The target is a bacterial VOC domain-containing protein, and the sequence used here may represent a single domain of it. The binding site is a stretch of β-strands with exposed hydrophobic side chains, bordered by loops that carry several aspartates.

Target sequence: MNARIGHLTYNVRAANLPFYTNLLTFLELPTIYADDTMVGVAGKGGESLWFGTDGKDLANDYDGPGVNHLAFATETQGEVDLAVEYLKAQGIHGLFGTPCHRPDFPGEEGETYYQVMFESPDRILFEIVYTGPKS

The starting design is a 78-residue minibinder: MTEEELEEYTELIEEIMPDYDDPEAARELAEAVIENGITLEQLRAFDQYYKDNDISYSEEMSPSDFIMIFKHVMRRRQ

Folding the sequences together gives this model.
């Protein structure tokens, strides 16, 4: 068996679709398709990520069964700092004491796990994270 | 599906998606389109929707991405 993660789809409220489109543009993920009701972007491994607006208008609870969060990995520590600035400009603050370093997650000297976690307007939990040499 | 049918769909895909210029990729998409019961007339209507809305075909689009987008687009046109 040689399966890969193929794609992930989220249902979001139609009024909030611009939040996801703007976030994905900021993250520089290549657009596969976009209109006023759906957006899809490509990952570097051939996987895709989609946000559509055809779902039921129900509250999200990421502490219940289902997806807890999605993480976007960055190439550098500084890109997490740029993401924190982007989120602040949108009036969004980090949750759970982030942005922060978690140097004990990698378990190797000189390495870090540097993250920011935040909620969308639909209360979908995201993370933007760098793992690698601490700079 | 027949070889003639596959060639006809592949040629249309190459016509409407010129940046989808890997012949193996165009043929793979043609197979997915035929297997999903999408007609040549529907493909041309789908392409017209893209043109009318200034939407570009992505080189990152897989056959399964296309089928999902196709169903989405054709539903909106109704």
């Amino acid at each position: 068996m040689n399966a890969r993660i193929g794609h992930l789809t989220y249902n979001v409220r139609a009024a909030n679709l611009p939040f996801y489109t703007n976030l994905l543009t900021f993250l520089e993920l290549p657009t596969i398709y976009a209109d006023d009701t759906m957006v899809g972007v490509a990952g570097k491994g051939g996987e895709s990520l989609w946000f559509g607006t055809d779902g039921k208008d129900l509250a999200n609870d990421y502490d219940g069964p289902g997806v807890n969060h999605l993480a976007f990995a960055t190439e550098t520590q500084g890109e997490v700092d740029l993401a924190v600035e982007y989120l602040k400009a949108q009036g969004i603050h980090g949750l759970f004491g982030t942005p922060c370093h978690r140097p004990d997650f990698p378990g190797e000297e000189g390495e870090t796990y540097y993250q920011v976690m935040f909620e969308s307007p639909d209360r979908i939990l995201f993370e933007i994270v760098y793992t690698g040499p601490k700079s | 599906m027949t070889e003639e049918e596959l060639e006809e769909y592949t040629e249309l895909i190459e016509e409407i998606m010129p940046d989808y210029d890997d012949p193996e990729a165009a043929r793979e998409l043609a197979e997915a389109v035929i297997e999903n019961g999408i007609t040549l007339e529907q493909l041309r209507a789908f392409d017209q929707y893209y043109k009318d809305n200034d939407i570009s075909y992505s080189e990152e689009m897989s056959p399964s991405d296309f089928i999902m987008i196709f169903k989405h687009v054709m539903r909106r046109r109704q």

At the outset, the binder's fourth helix lies across the strands, setting Asp65, Met68, Ile69, His72 and Val73 against a surface formed by target Ile32, Tyr33, Met38 and Trp50. Further along this helix, Arg75 and Arg76 pair with target aspartates, while the third helix and the loop after it supply the other contacts. A script chooses the mutations, which are all in the binder, and each round applies them to the best design so far, called the parent. All structures and all gains or losses in binding are computed, and none has been checked by experiment.

Round 1 combines p.Tyr50Ala, p.His72Asn and p.Arg75Glu, and predicted affinity is far lower. In the parent, Tyr50 and His72 both lean on target Tyr33, His72 also hydrogen-bonds to target Asp35 and Thr37, and Arg75 pairs with target Asp54. The mutant cannot be placed reliably on the target. Removing two rings and bringing a negative charge toward acidic loops could each contribute.

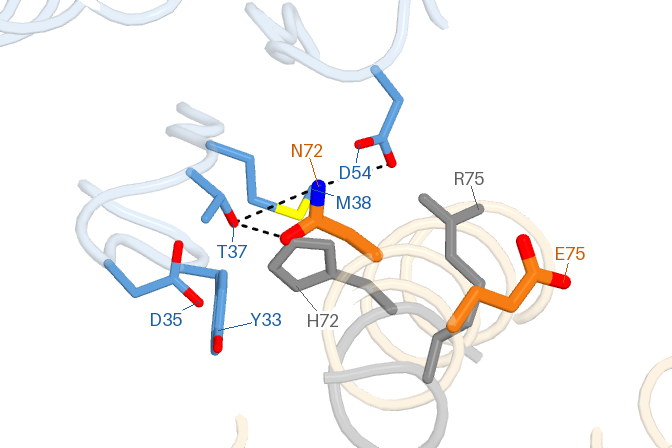
The p.His72Asn and p.Arg75Glu mutations, with old side chains in gray, new ones in orange, and target Tyr33, Asp35, Thr37, Met38 and Asp54 in blue. Only one of the repeated predictions is pictured each time, with dashes for its possible hydrogen bonds; the text goes by what most predictions agree on, which may be fewer bonds.

Round 2 introduces p.Met61Lys, p.Met68Ile and p.Arg75Met, and the design is predicted to bind much worse. The parent's Met61 and Met68 rest on target Ile32 and Trp50, respectively. Again no dependable arrangement of the complex emerges. A charge beside Ile32 and the loss of a partner for Asp54 are plausible costs, but the three effects cannot be separated.

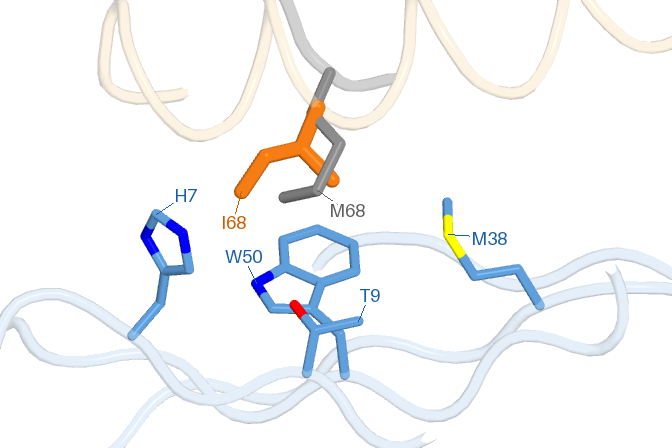
The p.Met68Ile mutation beside target His7, Thr9, Met38 and Trp50.

In round 3, p.Ile55Lys is made alone, and the modelled interface improves. Like isoleucine, lysine at this loop position lies against target Tyr33, but it also hydrogen-bonds to the backbone of target Ala34. A long hydrocarbon stem with a polar tip appears to suit this spot. Elsewhere, binder Tyr49 gains packing and a hydrogen bond with Tyr33, and binder Arg76 leaves target Asp35 and Asp36 to rest on Thr37. This design becomes the parent.

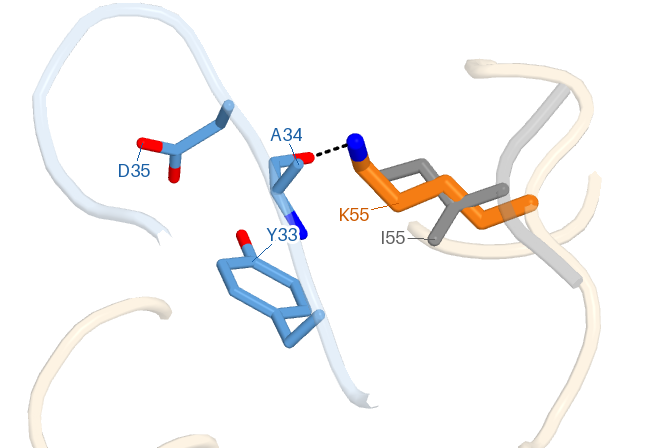
The p.Ile55Lys mutation with target Tyr33, Ala34 and Asp35.

Round 4 tests p.Arg76Lys, which leaves predicted affinity about the same. The arginine contacts target Thr37 and pairs with Asp54, whereas the lysine forms salt bridges with target Asp35 and Asp36. One set of polar partners seems about as good as the other, and the parent is retained.

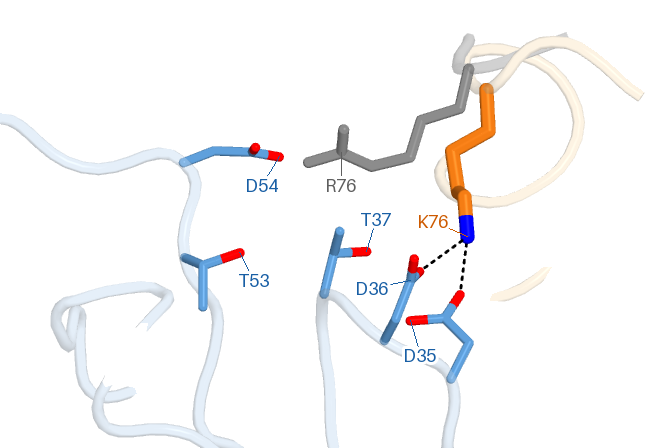
The p.Arg76Lys mutation among target Asp35, Asp36, Thr37, Thr53 and Asp54.

The mutation in round 5, p.Met68Phe, is predicted to be harmless but brings no clear benefit. Phenylalanine keeps the methionine's contact with target Trp50 and also reaches Met38. A larger hydrophobic side chain evidently fits, although the added contact does not itself improve the design, and the mutation is not kept.

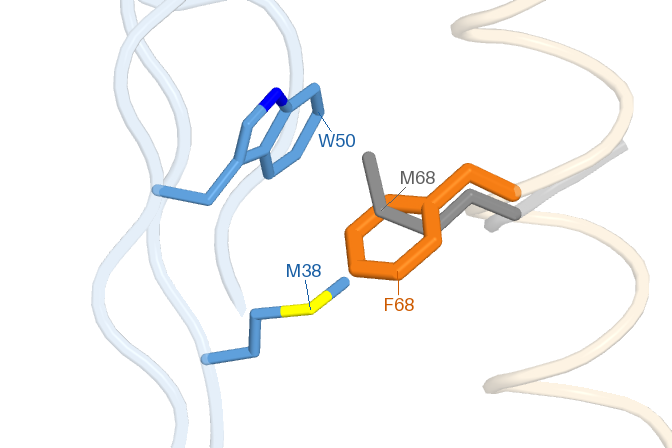
The p.Met68Phe mutation next to target Met38 and Trp50.

With p.Asp65His and p.Arg75Ile in round 6, the modelled interface deteriorates sharply. Binder Asp65 lies against target Ile32 and Trp50 and hydrogen-bonds to Ser48. Histidine still touches Ile32 and Ser48, but loses Trp50 and bonds instead to the backbone of target Gly46. Position 75 has no persistent contact in either model, which points tentatively to position 65 as the cause. New salt bridges from binder Arg77 to target Asp35 and Asp36 do not compensate.

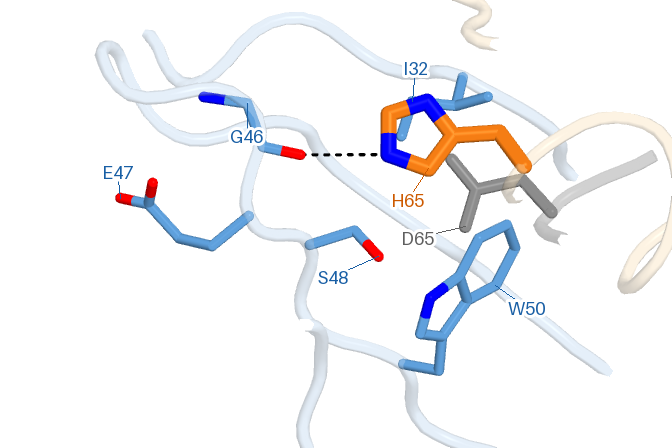
The p.Asp65His mutation with target Ile32, Gly46, Ser48 and Trp50.

Round 7 brings together p.Glu60Phe, p.Met68Ile and p.Arg76Lys, and predicted affinity is higher. In the binder loop, Phe60 covers target Pro30 as well as Ala42, a nonpolar patch that should suit a ring better than a carboxylate. Ile68 touches target His7 and Met38 in addition to Trp50, and Lys76 pairs with target Asp35 and Asp36. Because p.Arg76Lys alone was neutral, the gain more likely comes from the other two or from the combination. All three are carried forward.

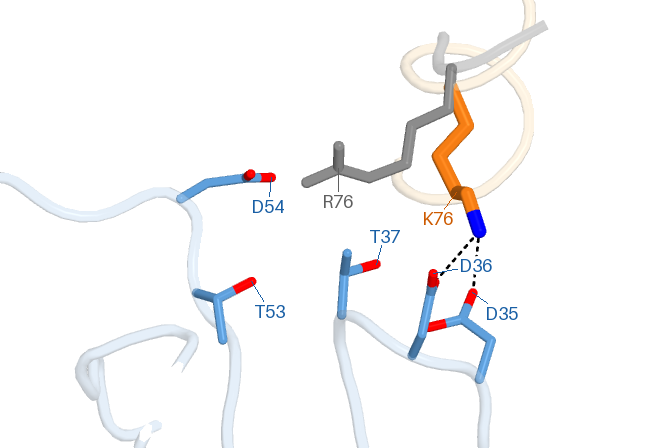
The p.Arg76Lys mutation near target Asp35, Asp36, Thr37 and Asp54.

The round 8 design, carrying p.Lys55Leu, p.Ser56Pro and p.Ile68Met, is predicted to bind worse. Leu55 only grazes target Tyr33 and Ala34 and cannot make the lysine's hydrogen bond. Met68 keeps target Trp50 but gives up His7 and Met38. Either loss could explain the decline, and although position 56 has no lasting target contact, proline might also alter the loop's shape.

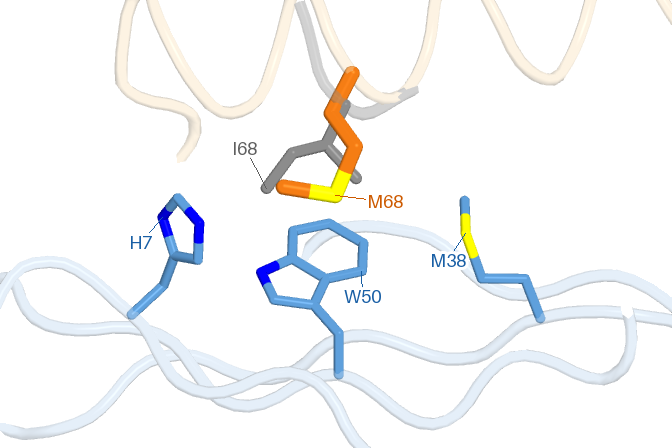
The p.Ile68Met mutation facing target His7, Met38 and Trp50.

Round 9 pairs p.Phe60Gln with p.Ser64Asp, and predicted binding is essentially unchanged. Glutamine covers target Pro30 and Ala42 as phenylalanine does, which suggests that an aromatic ring is not required there. Binder Ser64 only brushes target His7, so the aspartate forfeits little by making no stable contact. The parent stands.

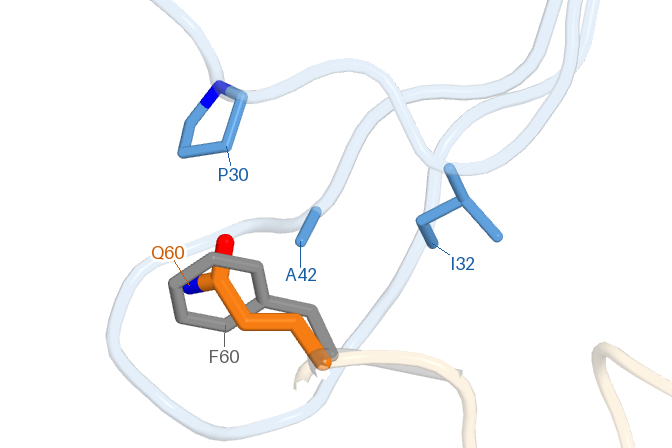
The p.Phe60Gln mutation with target Pro30, Ile32 and Ala42.

In round 10, p.Phe60Tyr is predicted to be neutral. Tyrosine sits on the same target residues, Pro30 and Ala42, and its hydroxyl adds no hydrogen bond to the target. Binder Tyr49 recovers the packing on target Tyr33 that lapsed in round 7, without evident benefit, and the mutation is not adopted.

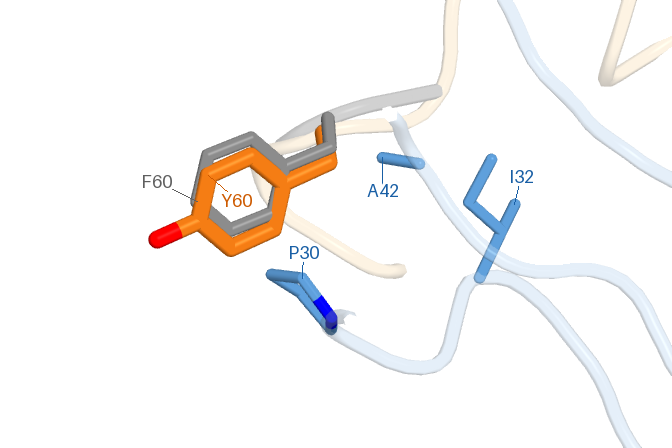
The p.Phe60Tyr mutation beside target Pro30, Ile32 and Ala42.

Round 11 makes the single mutation p.Asp65Asn, which is predicted to be harmful. Asparagine preserves the packing on target Ile32 and Trp50 and the hydrogen bond to Ser48, so its own contacts do not explain the result. Nearby, binder Met61 loses Ile32, although Tyr49 again packs against target Tyr33. The charged carboxylate may accept a stronger hydrogen bond or help to position the preceding loop.

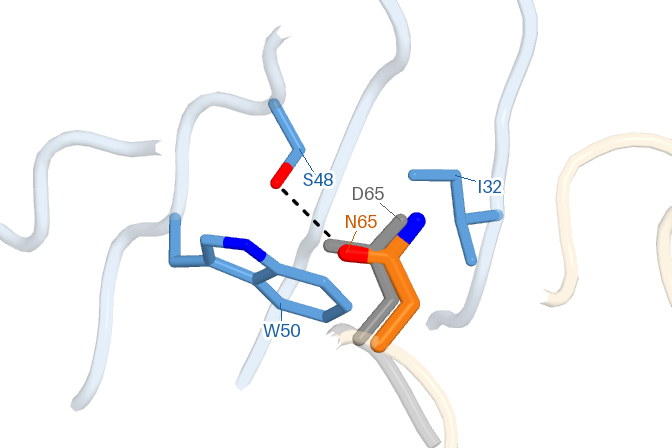
The p.Asp65Asn mutation with target Ile32, Ser48 and Trp50.

After p.Tyr49Glu, p.Lys55Met and p.Arg75Pro in round 12, predicted affinity is lower. Glu49 loses the hydrogen bond to target Tyr33, while Met55 stays against that ring but makes no bond to target Ala34. Pro75 gives up the salt bridge to target Asp54, and neighbouring Lys76 loses its own to Asp35 and Asp36, perhaps because proline distorts the helix. Any of these polar losses may matter.

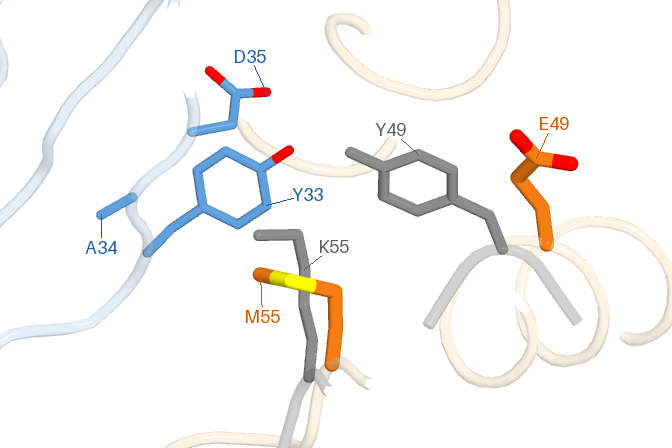
The p.Lys55Met and p.Tyr49Glu mutations near target Tyr33, Ala34 and Asp35.

Round 13 applies p.Ser58Leu and p.Ser64His, and the result is predicted to bind far worse. The contacts offer little explanation, since position 58 still rests on target Ile32 and position 64 still only skims target His7. Both mutations replace a small side chain with a bulky one, so crowding or strain within the binder is a possibility.

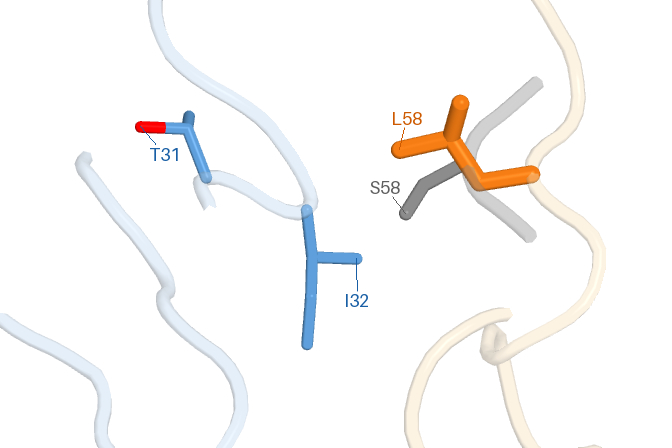
The p.Ser58Leu mutation alongside target Thr31 and Ile32.

In round 14, p.Tyr49Phe accompanies p.Ile68Met, and the modelled interface deteriorates. Without its hydroxyl, residue 49 cannot hydrogen-bond to target Tyr33 and scarcely meets it. Met68 again lacks the contacts with target His7 and Met38, and binder His72 no longer packs against target Thr37. Both returns to methionine coincide with a decline, which favours isoleucine, although neither isolates it.

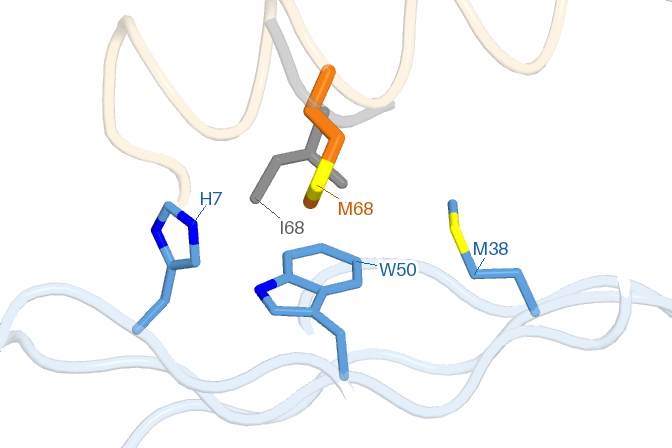
The p.Ile68Met mutation with target His7, Met38 and Trp50.

Round 15 combines p.Arg75Lys and p.Arg77Leu, and the design is predicted to bind better. Lysine maintains the salt bridge to target Asp54, and position 77 has no sustained target contact before or after. The one new contact is the packing of binder Tyr49 on target Tyr33, which brought no gain in rounds 10 and 11, so the cause remains unclear. Both mutations pass into the parent.

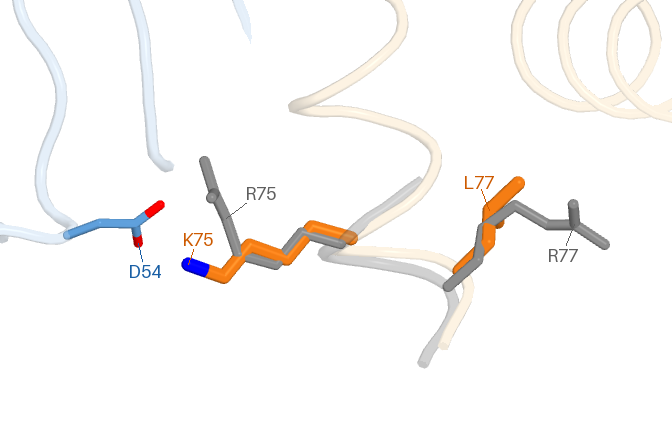
The p.Arg75Lys and p.Arg77Leu mutations with target Asp54.

Round 16 introduces p.Ser58Asn, p.Lys75Tyr and p.Lys76Pro, and predicted affinity is much lower. Ser58 in this parent hydrogen-bonds to the backbone of target Thr31 and rests on Ile32, whereas asparagine only bonds to the Ile32 backbone. Replacing the lysines removes the salt bridges to target Asp35, Asp36 and Asp54, and binder Val73 comes away from target Tyr33. Release of the helix end probably accounts for much of the loss.

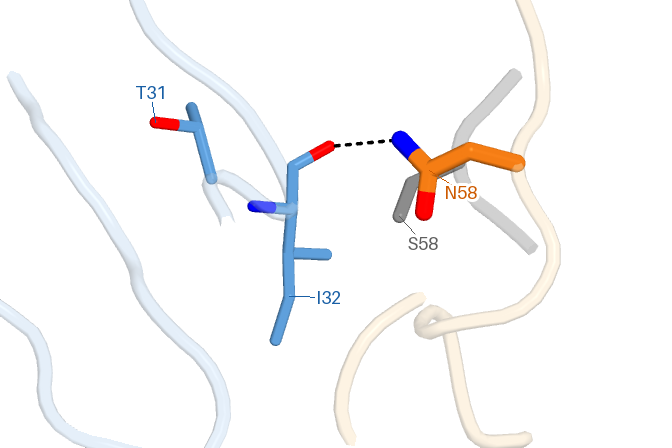
The p.Ser58Asn mutation beside target Thr31 and Ile32.

The best design overall is that of round 15, which is predicted to bind far better than the starting design. It carries p.Ile55Lys, p.Glu60Phe, p.Met68Ile, p.Arg75Lys, p.Arg76Lys and p.Arg77Leu.

Final sequence: MTEEELEEYTELIEEIMPDYDDPEAARELAEAVIENGITLEQLRAFDQYYKDNDKSYSEFMSPSDFIIIFKHVMKKLQ

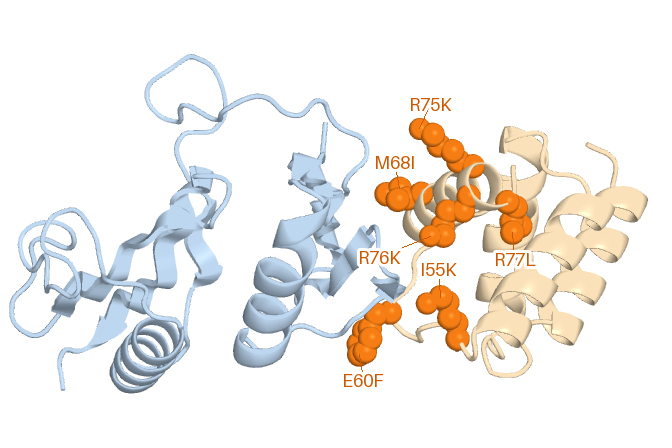
The whole final complex, with the target in pale blue, the binder in pale orange and the side chains that differ from the start as orange spheres.

Taken together, the predictions favour a binder that covers the target's hydrophobic strands and secures their edges with polar contacts. At the centre, this means nonpolar side chains at binder positions 68, 69 and 73, with isoleucine the best-supported choice at 68. Target Tyr33 is further enclosed by binder Tyr49, Tyr50, His72 and Lys55. That lysine, which both packs and donates a hydrogen bond, is the only improvement shown by a single mutation. Position 65 is best left as aspartate facing target Ser48, since even asparagine lowers predicted affinity, whereas position 60 accepts phenylalanine, tyrosine or glutamine over target Pro30 and Ala42.

Toward the acidic loops, the predictions favour positive side chains at binder positions 75 and 76. They argue against proline or loss of charge there, against enlarging the serines at 58 and 64, and against stripping the rings and hydrogen bonds around target Tyr33, although each of these cautions rests on mutations made in combination.